# Fitting a helical minibinder to a YtkA-like domain

This site poses a problem of mixed chemistry. Its strands present polar side chains and backbone groups, which give up water at a cost unless they find new partners, while the neighboring loops offer nonpolar methionine and proline. A single small binder has to suit both.

The target is a YtkA-like domain-containing protein from Arcobacteraceae: MKNIFKLFAGLLVAFNLVHADPLLQEGSKDGYDVKLSSEKSLVMGSNEIIIELAKDGAKLSNAKVKIKFFMPEMPGMPYMESEIKGKIVDGKFKASVNFAMGGTWQYQLKFKTEDGKVHTVRGSVNI

The starting binder is a 63-residue minibinder: SRVIRRAPRLLDRVQEEGLSPELADEANRMIAELRRAERREPNPIHRRVMRFYREAFQRALGQ

In silico complex, binder last:
Amino acid sequence: MKNIFKLFAGLLVAFNLVHADPLLQEGSKDGYDVKLSSEKSLVMGSNEIIIELAKDGAKLSNAKVKIKFFMPEMPGMPYMESEIKGKIVDGKFKASVNFAMGGTWQYQLKFKTEDGKVHTVRGSVNI
Amino acid sequence: SRVIRRAPRLLDRVQEEGLSPELADEANRMIAELRRAERREPNPIHRRVMRFYREAFQRALGQ
Repeated sequence: MKNIFKLFAGLLVAFNLVHADPLLQEGSKDGYDVKLSSEKSLVMGSNEIIIELAKDGAKLSNAKVKIKFFMPEMPGMPYMESEIKGKIVDGKFKASVNFAMGGTWQYQLKFKTEDGKVHTVRGSVNI
Repeated sequence: SRVIRRAPRLLDRVQEEGLSPELADEANRMIAELRRAERREPNPIHRRVMRFYREAFQRALGQ
């Protein structure tokens, strides 16, 4: 009776608190298709983020990438960042990113193509 | 606090490069710095961030 309702109510509340969508952001920059994604919802702690780059439907190779996530310093809140560098392999780079706190984090993604040009994408994520 | 700015960069290096003897020494020194900073920090949010990085280095070192 009452115990069964408590179990269901507790389970439903816990279930609702865990359901958040994984990262998925897509866009274009300077003729390149840019995608940021994750297999799991982003959490405080270590996360895996997948960066994908393509041009005209073809996966990029040999592009150097750098992504910085940061939370600006605010009253009572420290400046925080996580910055990962790597290279696109078969159109993808997997970055391990640390979020020390929940909230909105800004990011700056830079990629350098074989022609030597640097392209910058900015955005934000919610943790 | 200056340690809050240095700790994330070292943690990112550890995750990018893996633990060499040199990075393990740096990580151990950072753990000691973070412990001292935590003891002296009056702001509880800053202490929590310091603890986050200290625990992350401890996990990386298998401590």

Binder helix 1 runs along target residues 78–85 and reaches N98, while helix 3 meets the target's methionine-rich loop and the patch around A100. Each variant is built on the running best, and every replacement is in the binder. All structures and binding changes here are computational predictions, not observations.

## The two contact helices

E16V/F52W, within the binding region, is predicted to disfavor binding. Binder E16 rests against target I84 and hydrogen-bonds to the K85 backbone, whereas valine cannot make that bond and only grazes I84. W52 keeps phenylalanine's contacts with target G45, F99 and A100 and adds N98, but binder I4 leaves target P78. Either replacement could be responsible.

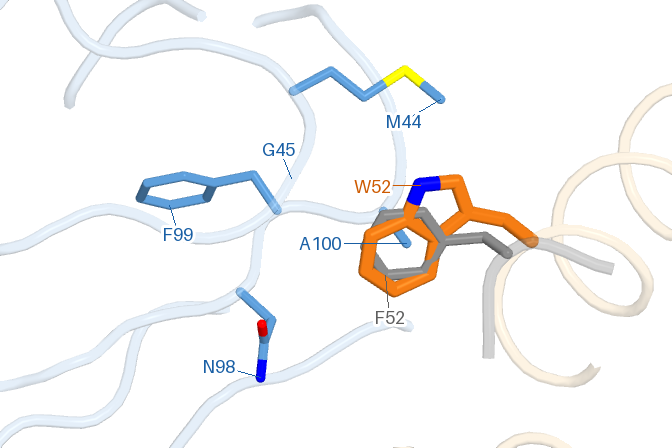
F52W beside target G45, N98, F99 and A100, with the old side chain gray, the new one orange and target residues blue. Throughout, dashed lines are the polar contacts of just the one model drawn; the description keeps to bonds found in a majority of the models.

R5D/D12F sharply lowers predicted affinity, and the model cannot place this variant reliably. In the running best, binder R5 lies against target Y79, while D12 hydrogen-bonds to target S82, N98 and the E83 backbone. A phenyl ring cannot supply those bonds, a plausible cause, though R5D may contribute.

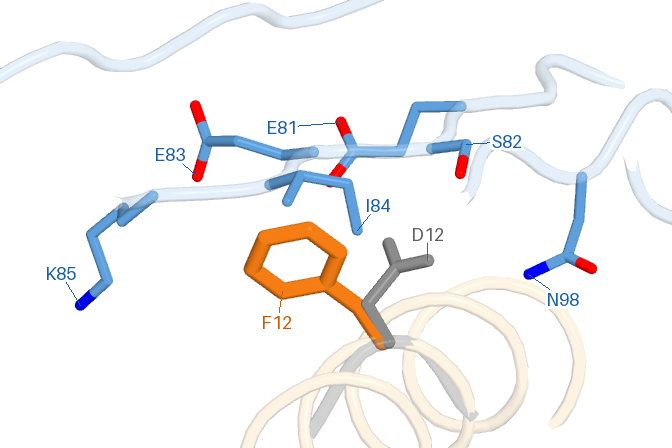
D12F overlaid on the earlier design's pose, near target S82, E83, I84 and N98.

## Helix 3 beside the methionines

If we introduce R5Y/I45R, we see looser predicted binding. Y5 keeps the contact with target Y79 and gains a hydrogen bond to target E73. However, binder I45 touches both M77 and M101 of the target, and arginine retains only M77. Binder H46 gains loop contacts, but D12 loses target I84 and sits near the like-charged E81. A charge may suit the methionines poorly, although the pair does not isolate that effect.

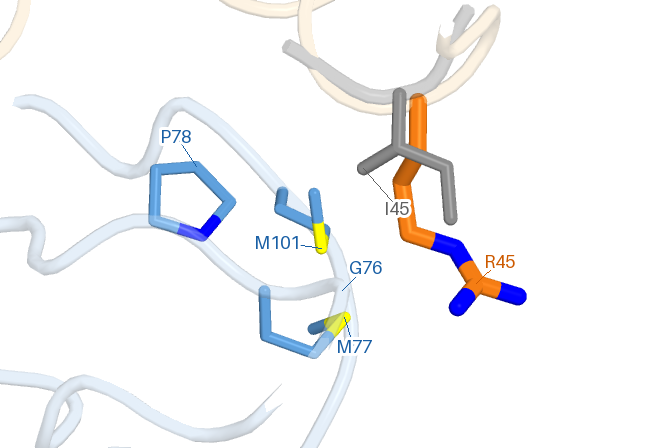
I45R near target M77, P78 and M101.

Computed affinity following Q15H/I45L turns out lower. Histidine preserves the glutamine's hydrogen bond to target N98, while leucine keeps target M77 and loses M101. Since leucine is as nonpolar as isoleucine, shape may matter at binder position 45, though Q15H could also carry a cost.

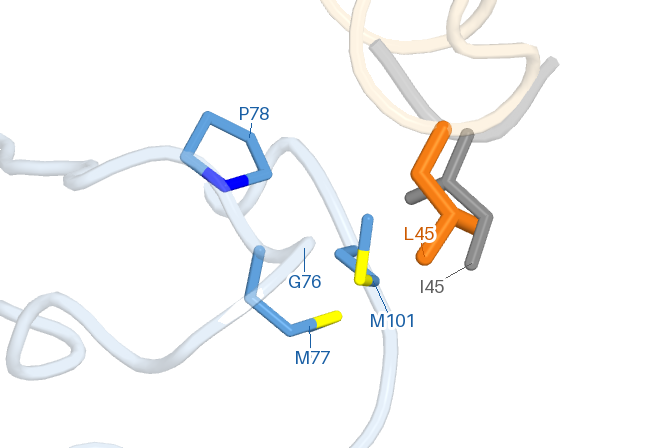
I45L near target M77, P78 and M101.

Judged against the running best, the R5H/R48F variant's predicted hold is looser. H5 still meets target Y79, and F48 settles against target M44 and M101, where arginine only brushed M101. These contacts do not explain the decline.

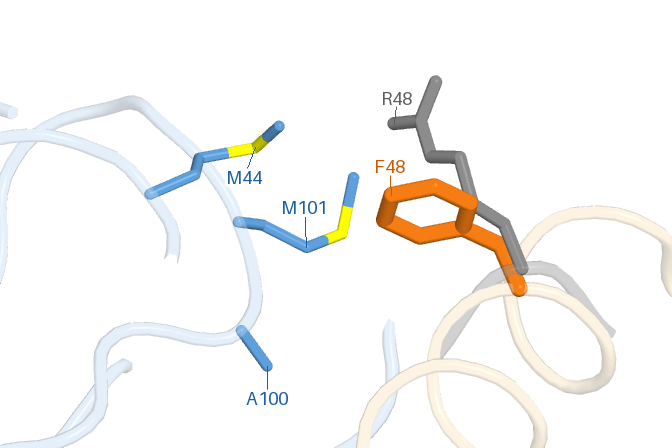
R48F beside target M44, A100 and M101.

## Along the strands and around A100

The modeled complex suggests that L11M loosens binding. Binder L11 sits against target N98, which methionine scarcely reaches, and binder V49 also loses target P78. The branched, less flexible leucine may help seat the binder.

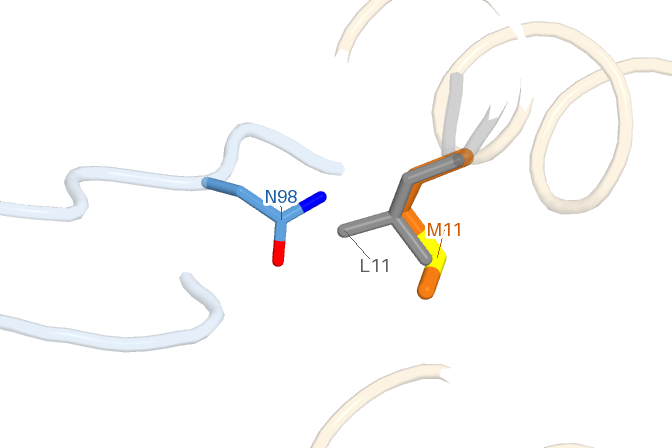
L11M beside target N98.

Q15N/N43L is predicted to disfavor binding strongly, and no trustworthy placement emerges. In the running best, binder Q15 hydrogen-bonds to target N98, while N43, in a binder loop, only skims target G76. Asparagine may be too short to keep the bond, but the loop replacement could matter too.

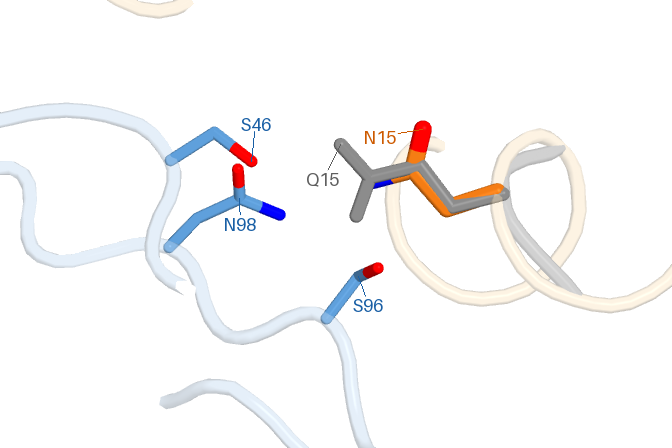
Q15N overlaid on the earlier design's pose, near target S46, S96 and N98.

Here is what R5V/Y53L does: it greatly lowers predicted affinity. It replaces the binder side chains that meet target Y79 and A100, respectively. With the variant's position on the target uncertain, we cannot tell which replacement matters more.

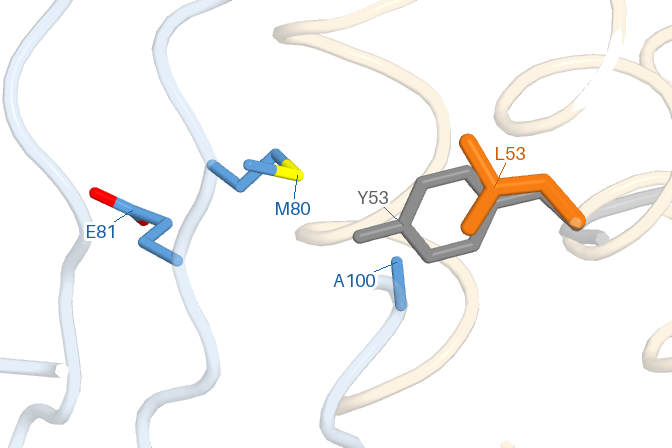
Y53L overlaid on the earlier design's pose, near target M80, E81 and A100.

With E16W, we expect looser binding. Tryptophan lies against target K85 and G86, but gives up glutamate's I84 contact and its hydrogen bond to the K85 backbone. Binder D12 loses I84 as well. Both valine and tryptophan remove the carboxylate, suggesting that this strand prefers a hydrogen-bond acceptor to nonpolar surface.

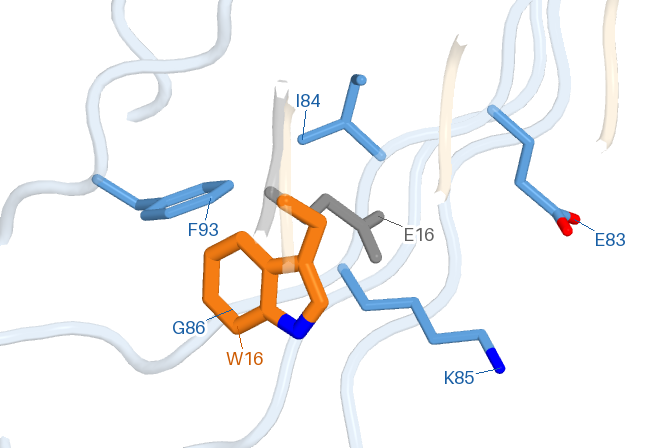
E16W beside target I84, K85 and G86.

Predicted affinity following F52L turns out far lower, and the model finds no dependable binding arrangement. The original ring covers target G45, F99 and A100. Glycine and alanine leave the surface near the backbone exposed, and a flat ring probably covers it better than leucine can.

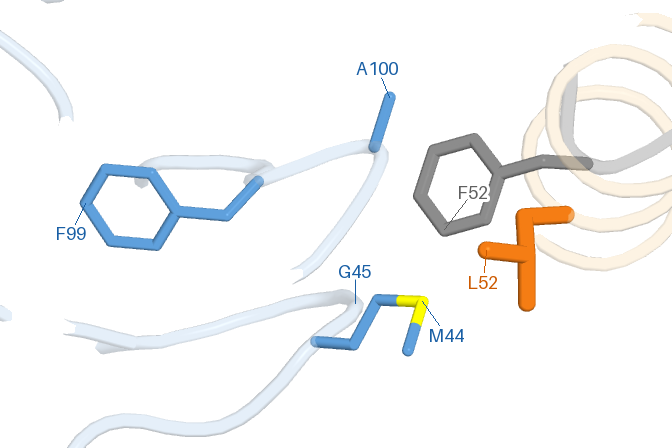
F52L near target G45, F99 and A100.

## The methionine-rich loop and its neighboring patch

Against the running best, the E26R/H46Y variant's predicted hold is firmer. Binder H46 contacts only target P78, whereas tyrosine extends across G76, M77 and P78. Position 26, on helix 2, makes no lasting target contact before or after. The larger ring's coverage of the loop is the likelier explanation, though E26R is not tested separately. Both replacements are carried forward.

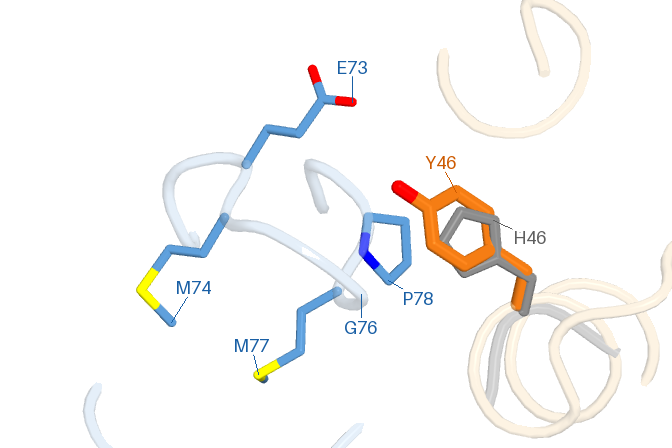
H46Y beside target E73, G76, M77 and P78.

The model suggests that I45M/Y53H tightens binding. Flexible, nonpolar M45 keeps both target M77 and M101, unlike arginine or leucine. Yet H53 has less contact with target A100 than tyrosine, binder L11 loses its contact with target N98, and D12 loses its hydrogen bond to N98 while nearing the negative E81. The contacts leave the gain unexplained, and the pair joins the running best together.

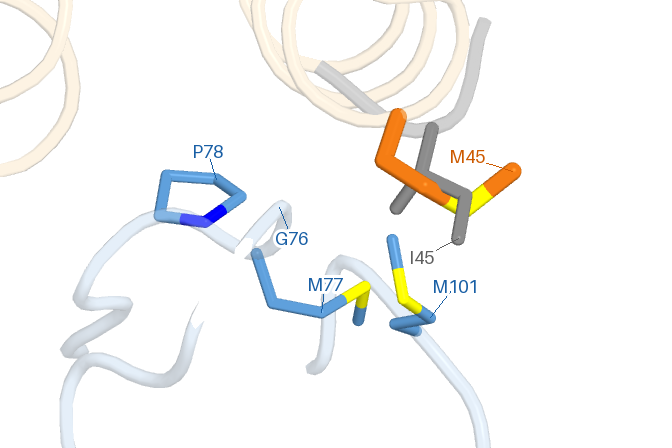
I45M near target M77, P78 and M101.

F52Y, within the binding region, is predicted to disfavor binding. Binder F52 now touches target G45, N98, F99 and A100. Tyrosine adds a hydrogen bond to N98 but loses F99, and binder D12 moves clear of target E81. Perhaps the new bond does not repay the cost of stripping water from the hydroxyl and shifting the ring. Phenylalanine fares better than every alternative tried here.

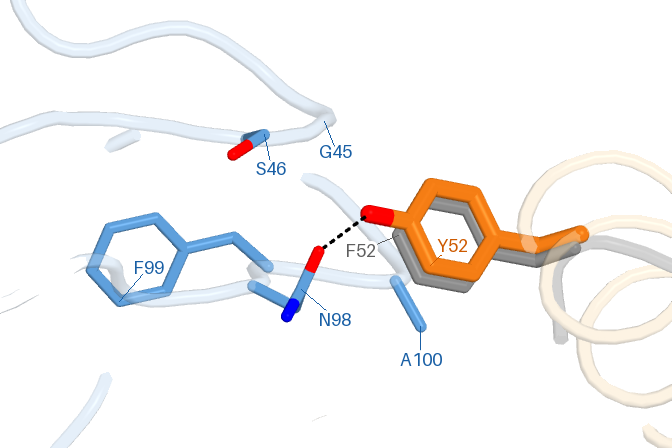
F52Y beside target G45, N98, F99 and A100.

## Helix 1 and the margins of the interface

P8A raises the binder's predicted affinity. Proline and alanine both make only glancing contact with target E81, but binder L11 regains target N98, and D12 no longer sits close to E81. Proline lacks the backbone NH needed for helical hydrogen bonding, so alanine may let helix 1 position its other side chains better. P8A is kept.

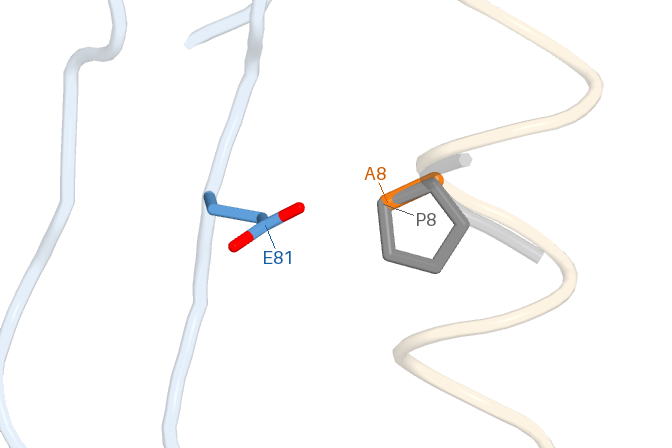
P8A beside target E81.

If we introduce L11E/D12N, we see much looser predicted binding. E11 trades leucine's packing for a hydrogen bond to target N98. N12 keeps the bond to the target's E83 backbone and the I84 contact, but loses aspartate's bond and contact with S82. That loss, or the cost of partly burying a charge at position 11, could account for the drop.

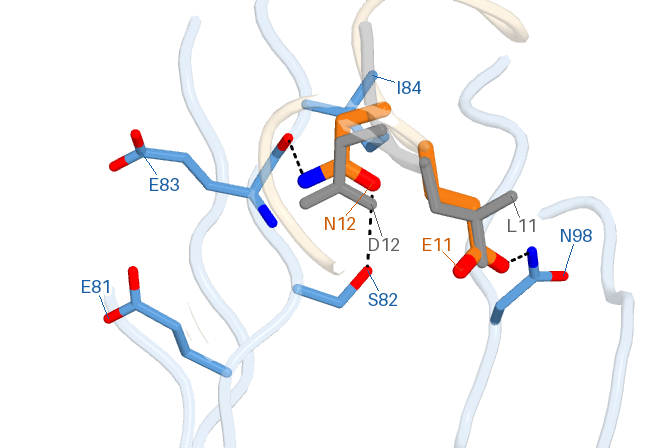
L11E/D12N near target S82, E83, I84 and N98.

Computed affinity following D12A/Q15N turns out much lower. Alanine loses the hydrogen bonds to target S82 and the E83 backbone. N15 loses glutamine's N98 bond and its contact with target S96. Although binder A8 closes on target E81, binder L11 leaves N98 and E16 leaves I84 and K85. These polar side chains appear to hold much of helix 1 in place, but their separate shares are unknown.

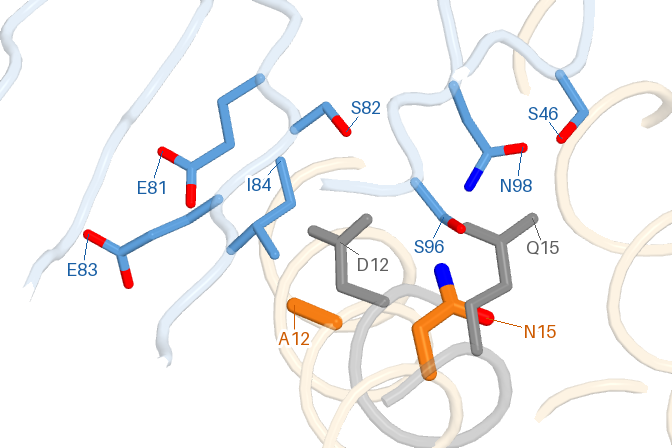
D12A/Q15N near target S82, E83, S96 and N98.

Judged against the running best, the E55R variant's predicted hold is neither firmer nor looser. Neither side chain stays in contact with the target, which probably explains why reversing the charge matters so little. E55 is retained.

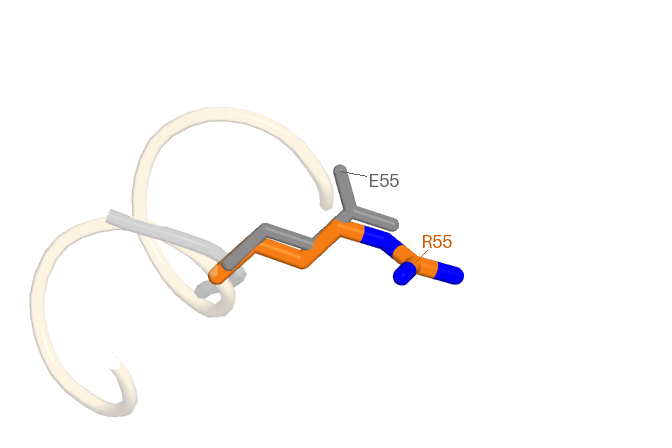
E55R, with no target residue near enough to be drawn.

## What the target asks of a binder

The best design overall carries P8A/E26R/I45M/H46Y/Y53H: SRVIRRAARLLDRVQEEGLSPELADRANRMIAELRRAERREPNPMYRRVMRFHREAFQRALGQ

It is predicted to bind far better than the starting design, with a confidently modeled interface in which binder Y46 also hydrogen-bonds to target E73.

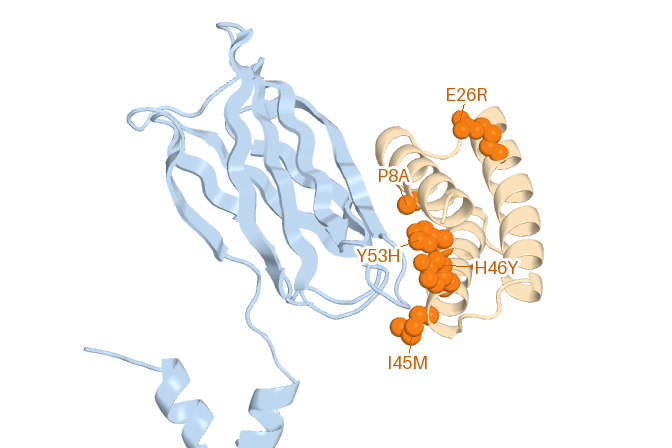
The final complex, with the target pale blue, the binder pale orange and side chains that differ from the start as orange spheres.

Along the target's strands, the predictions favor polar side chains of suitable reach: binder D12 for S82 and the E83 backbone, Q15 for N98, and E16 for the K85 backbone. Helix 1 also does better with leucine at 11 and with alanine in place of proline at 8. Binder R5 against target Y79 and the salt bridge from R9 to target E81 persist, though neither is tested alone.

On helix 3, the predictions favor phenylalanine at 52 over target G45, F99 and A100. The best design also has a nonpolar residue at 45 spanning target M77 and M101, tyrosine at 46 across G76–P78, and V49 against P78 and M80, with the evidence for 45 and 46 coming from paired replacements.

The predictions argue against shortening Q15, removing the carboxylates at 12 and 16, or giving up the phenyl ring at 52. Gaining a contact is no guarantee of a better design, especially when an existing one is lost in exchange.